Replacements in a minibinder against a Xanthomonadaceae DUF4325 domain-containing protein

The binder covers a strand of the target, the helix beside it and the adjoining loops. The target is a DUF4325 domain-containing protein from Xanthomonadaceae, and the binder is an 80-residue minibinder. Every structure and binding outcome here comes from a computer prediction, and none is a measurement.

Target sequence: MHSGEEFREDVARALLQQYEHVVFDLSGAAGYSSGFLDEAFGGLVRYYKIEELRQRIEIVAEDDPGAVETAWARIKDADKEARH

Starting binder sequence: SARRRVRRLILYPEGDPEVRVRDADGNVIDAELRRVGDANARELSVPESAASLRLTIDLEFPDPDSGEAQPIRLILEGPR

The binder's sixth strand, residues 70 to 77, pairs with the target's strand, while a loop near the binder's N-terminus lies along the helix. Each mutant is compared with the parent sequence, meaning the best design so far.

1. What does E77A do at the end of the binder's sixth strand? Predicted affinity falls sharply. Glu77 makes backbone hydrogen bonds with the target's Glu20 and His21, whereas the mutant cannot be placed reliably. Alanine has the same backbone groups, so the side chain probably matters too.

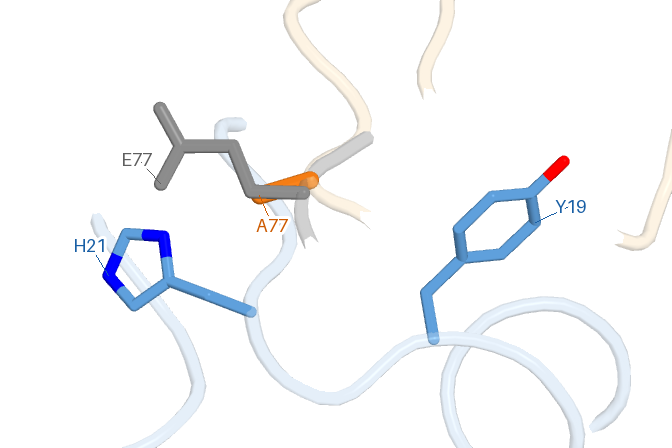
E77A near the target's Tyr19 and His21, with the old side chain gray, the new one orange and target residues blue. Only one of the repeated predictions is pictured each time, with dashes for its possible hydrogen bonds; the description keeps to bonds found in a majority of the models.

2. How does R73W, in the middle of that strand, fare? It is computed to be strongly unfavorable. Arg73 pairs its backbone with the target's Asp25 and lies against it; with tryptophan, the binding mode becomes uncertain. A flexible, positive side chain plausibly suits this acidic neighbor better than a bulky ring.

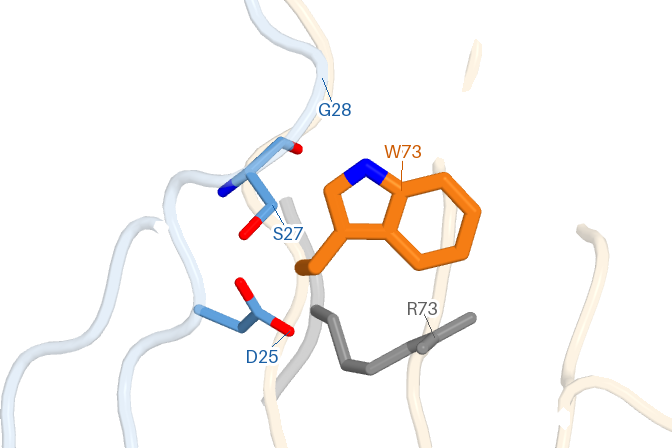
R73W with the target's Asp25, Ser27 and Gly28.

3. What follows from I72L, one position earlier? Predicted affinity increases, and this mutant becomes the parent sequence. Ile72 rests on the target's Phe7 and Leu26, while leucine only grazes those residues, Asp25 and Tyr32. The binder's Arg8 gains the target's Asp10, and its Leu9 loses the target's Leu15. Leucine keeps the site hydrophobic with a different shape, but the contacts do not explain the gain.

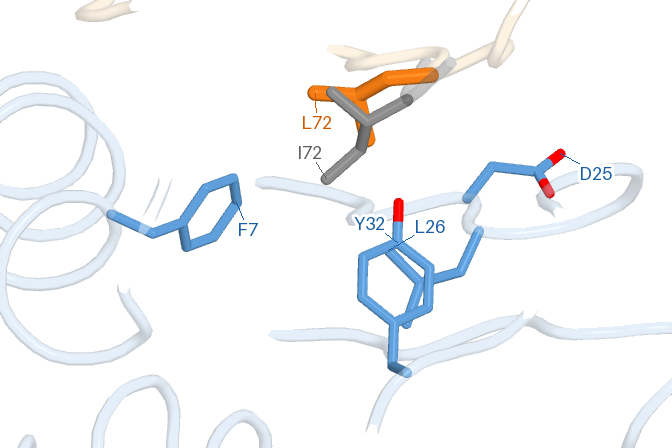
I72L among the target's Phe7, Asp25, Leu26 and Tyr32.

4. What happens with I10L, Q70S and E77P together? Predicted affinity decreases greatly, and no dependable complex emerges. In the parent, loop residue Ile10 brushes the target's His2 and Val11, and Gln70 hydrogen-bonds to the backbone of the target's Ala30. Proline lacks an amide hydrogen and could disrupt strand pairing at 77, though its effect is not isolated.

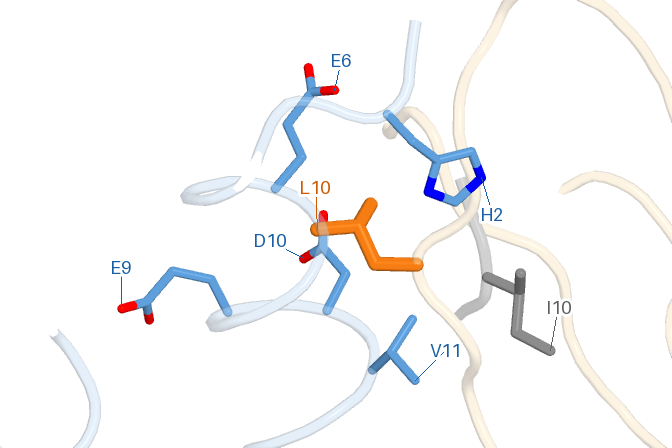
I10L, laid onto the parent's pose, with the target's His2, Glu6, Glu9, Asp10 and Val11.

5. How do L9K, L76I and E77D compare with the parent? The combination is expected to hurt. Lys9 gains a backbone hydrogen bond with the target's Asp10, which the binder's Arg8 leaves, and Asp77 preserves the strand pairing. Ile76 retains the target's Leu15 and Tyr19 but loses Val22, so poorer hydrophobic fit may contribute.

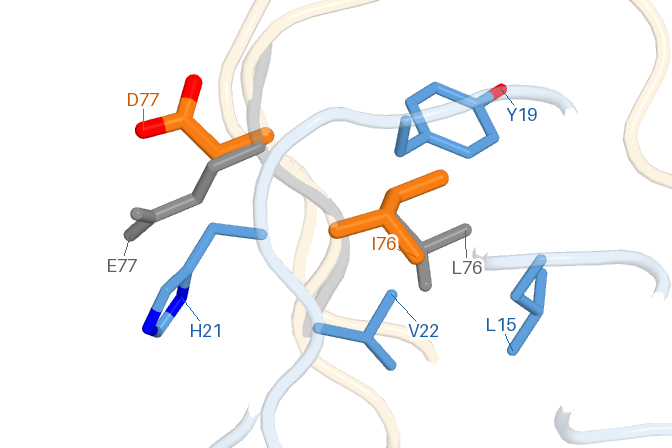
L76I and E77D with the target's Leu15, Tyr19, His21 and Val22.

6. What is the effect of N40Q, I75L and E77Q? Predicted affinity falls a long way. Loop position 40 makes no lasting contact before or after. Leu75 still pairs with and rests against the target's Val23, and Gln77 keeps the backbone bonds to Glu20 and His21. The lost charge at 77 is a possible cause, but these preserved contacts leave the drop unexplained.

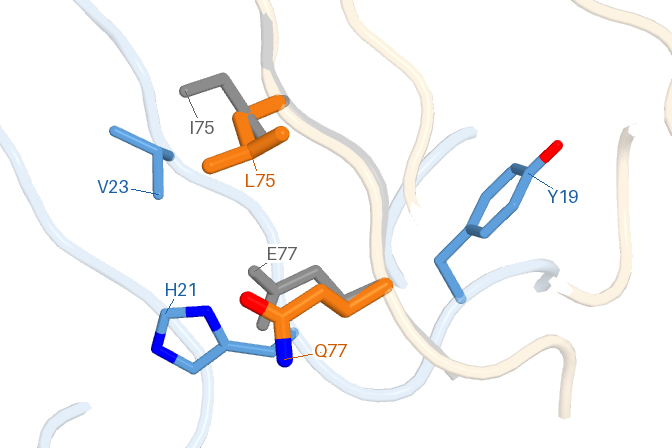
E77Q and I75L with the target's Tyr19, His21 and Val23.

7. What does R8L do in the N-terminal loop? Predicted affinity is essentially unchanged, and the parent stays. Arg8 lies against the target's Asp10, whereas leucine meets the hydrophobic Val11. The binder's Leu9 takes over at Asp10 and its Arg4 hydrogen-bonds to the target's Tyr19, suggesting a loop that can trade contacts.

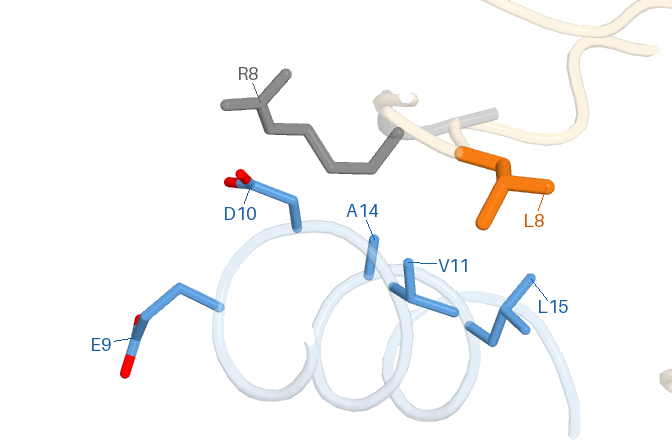
R8L with the target's Glu9, Asp10, Val11, Ala14 and Leu15.

8. Where do P71E, L74I and E77D lead? The mutant is computed to be highly unfavorable and has no reliable placement. In the parent, Pro71 sits against the target's Gly28 and Ala29, and Leu74 against its Phe24. Adding charge at the first site or altering branching at the second could spoil these nonpolar contacts, but the replacements cannot be judged separately.

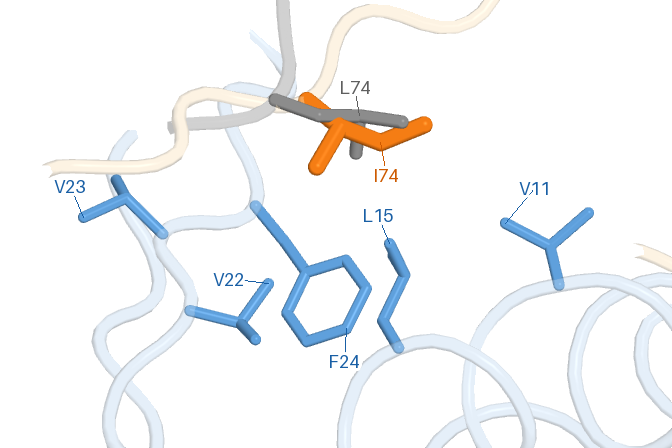
L74I with the target's Val11, Leu15, Val22, Val23 and Phe24.

9. What about P79T, in the C-terminal tail? Predicted affinity decreases. Pro79 lies against the target's Tyr19, while threonine only skims Gln18 and Tyr19. Elsewhere, the binder's Ile10 reaches the target's Asp10 and Arg80 meets the like-charged Arg56, while Gln70 loosens against Ala30. Proline rings often stack well on aromatic rings, which may be its advantage here.

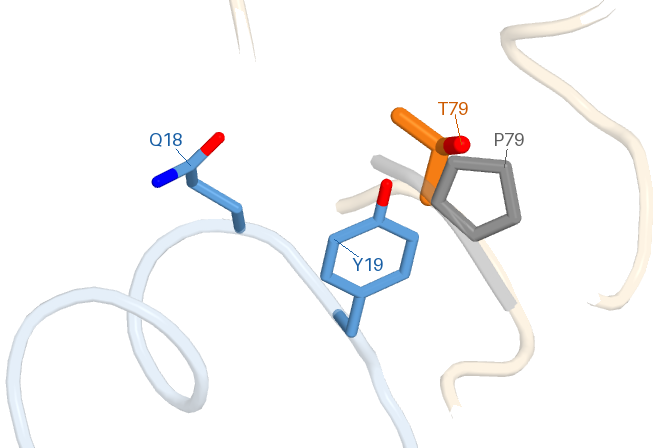
P79T beside the target's Gln18 and Tyr19.

10. How does the set R8Y, L9S and E77Y perform? Predicted affinity holds about level, so the parent is kept. Tyr8 meets the target's Val11 in place of Asp10, to which Ser9 now hydrogen-bonds. Tyr77 keeps the backbone pairing and leans on the target's His21. An acid at 77 is thus dispensable in this combination, perhaps because ring contact compensates.

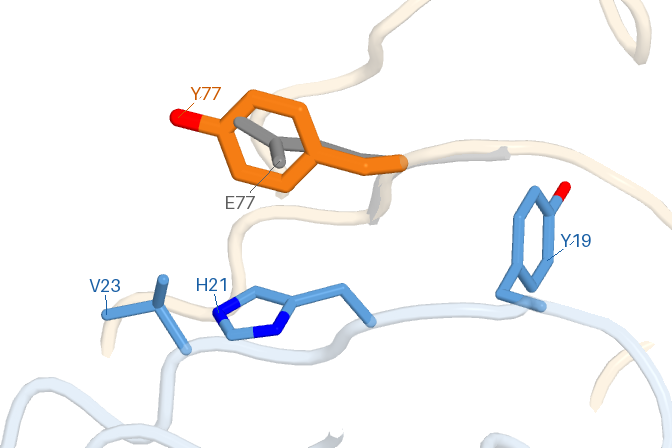
E77Y with the target's Tyr19, His21 and Val23.

11. What comes of R7M, L53I and E77D? The mutant is computed to be roughly neutral and is not adopted. Arg7 only grazes the target's Gln18, while methionine settles against Tyr19; loop position 53 loses its faint contact with that tyrosine. Asp77 again keeps the strand pairing. Its tolerance here suggests that the partner replacements contribute to the losses in mutants 5 and 8.

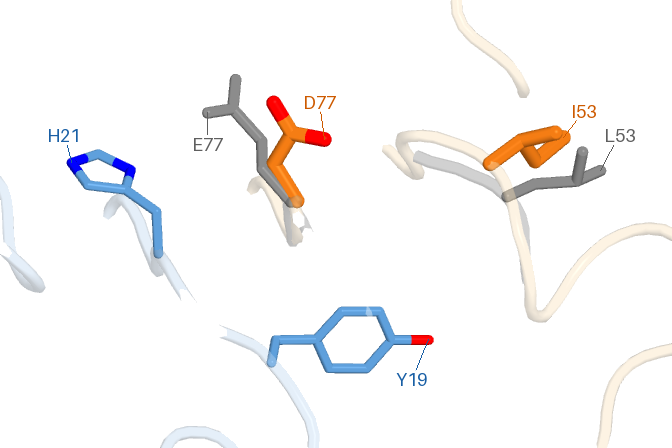
E77D and L53I with the target's Tyr19 and His21.

12. What do R7K, L11V and R73M do together? They are expected to hurt severely, and the binder's position becomes uncertain. The parent's Leu11 makes a backbone hydrogen bond to the target's His2 and rests on Glu6, which a shorter valine might not reach. Methionine, like tryptophan earlier, removes the positive charge beside the target's Asp25. Either could contribute.

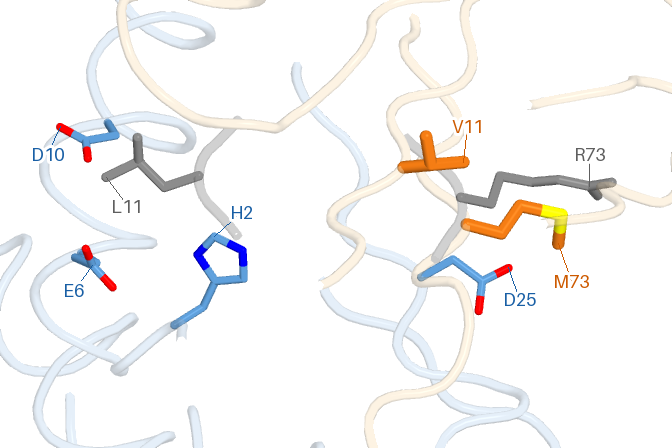
R73M and L11V with the target's His2, Glu6, Asp10 and Asp25.

13. How do the loop replacements R7I, E14R and G78A fare? Predicted affinity rises, and all three pass into the new parent sequence. Ile7 lightly touches the target's Leu15, Gln18 and Tyr19, Arg14 makes no lasting contact, and Ala78 keeps glycine's backbone bond with the target's Glu20. The binder's Arg8 moves from the target's Asp10 to Gln18, and Leu9 regains Leu15. A better-seated loop or a stiffer tail could be responsible, but no single replacement can be credited.

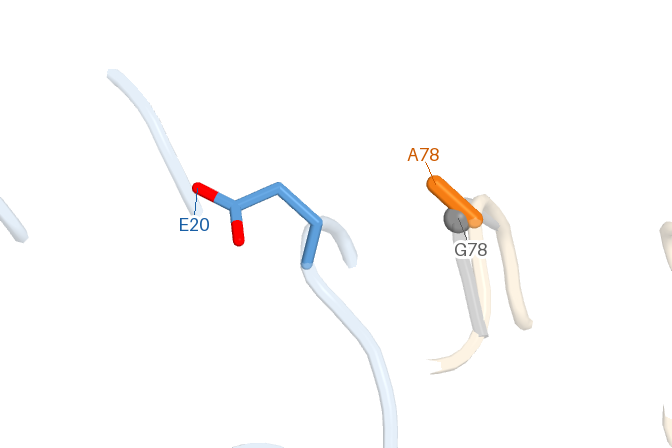
G78A beside the target's Glu20.

14. What results from L74F, I75M and L76V in the sixth strand? Predicted affinity falls steeply. Phe74 keeps the target's Leu15 but trades Phe24 for Val11, Met75 holds Val23, and the shorter Val76 loses Leu15. The binder's Arg73 gains a salt bridge with the target's Asp25, yet Gln70 loses its hydrogen bond to Ala30 and Pro71 leaves Gly28. Shape, beyond hydrophobicity, appears to matter here.

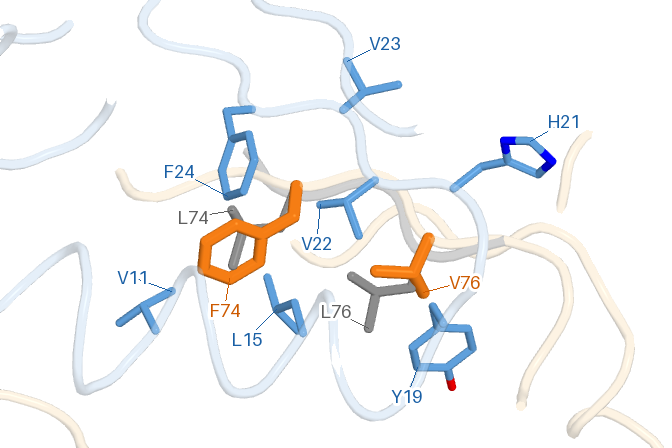
L76V and L74F with the target's Val11, Leu15, Tyr19, His21, Val22, Val23 and Phe24.

15. What does E77Q do on its own? It is computed to be very unfavorable. In this parent, Glu77 adds a side-chain hydrogen bond to the target's His21; glutamine keeps the backbone pairing but merely rests against the histidine. The binder's Ala78 also loses its bond with the target's Glu20, and Tyr12 loses packing against Glu6 and Asp10. A carboxylate probably partners His21 better than an amide does, consistent with mutant 6.

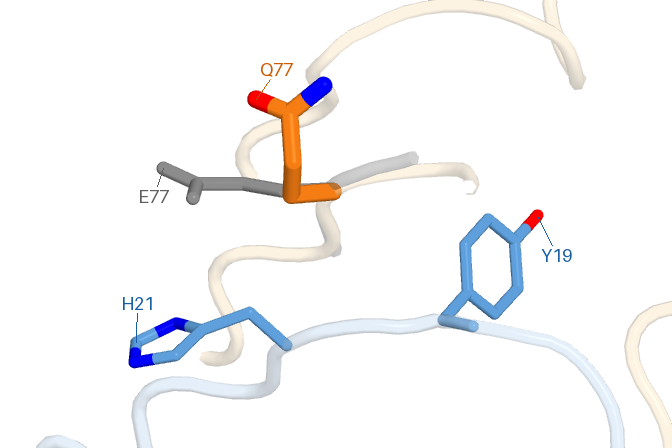
E77Q with the target's Tyr19 and His21.

16. What is the outcome of R8E, P71D and R73E? Predicted affinity decreases markedly. Glu8 gives up arginine's hydrogen bonds to the target's Gln17 and Gln18 and only brushes Ala14. Asp71 leaves the target's Gly28 and Ala29, and Glu73 retains just the backbone pairing with Asp25. Repulsion from this acidic surface is a plausible shared cause.

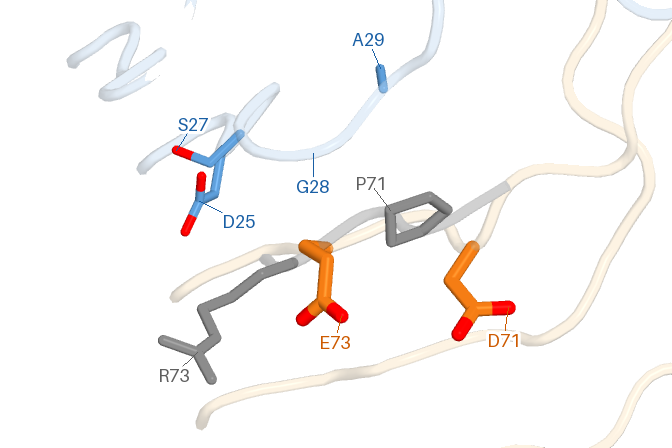
R73E and P71D with the target's Asp25, Ser27, Gly28 and Ala29.

The best design overall is mutant 13, which carries R7I, E14R, I72L and G78A. Its interface is modelled with confidence, and its predicted affinity is far above that of the start.

Final binder sequence: SARRRVIRLILYPRGDPEVRVRDADGNVIDAELRRVGDANARELSVPESAASLRLTIDLEFPDPDSGEAQPLRLILEAPR

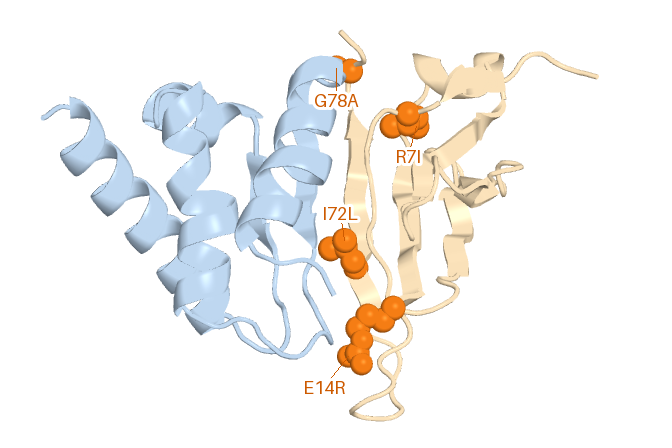
The final complex, with the target pale blue, the binder pale orange and side chains that differ from the start as orange spheres.

The predictions favor a binder strand whose backbone pairs with the target from Glu20 to Asp25. On its hydrophobic face, they favor leucine at 72 against the target's Phe7, at 74 against Leu15 and Phe24, and at 76 against Leu15, Tyr19 and Val22. On the other face, they favor arginine at 73 beside Asp25, isoleucine at 75 on Val23, and glutamate at 77 beside His21, where aspartate and tyrosine are tolerated in some combinations. Prolines suit 71, against the target's Gly28 and Ala29, and 79, against Tyr19. Binder positions 7 to 9 appear more accommodating.

The predictions argue against alanine or glutamine at 77, tryptophan at 73 and threonine at 79. On evidence from combined replacements only, they also discourage proline at 77, acids at 71 or 73, methionine at 73, and reshaping the side chains from 74 to 76.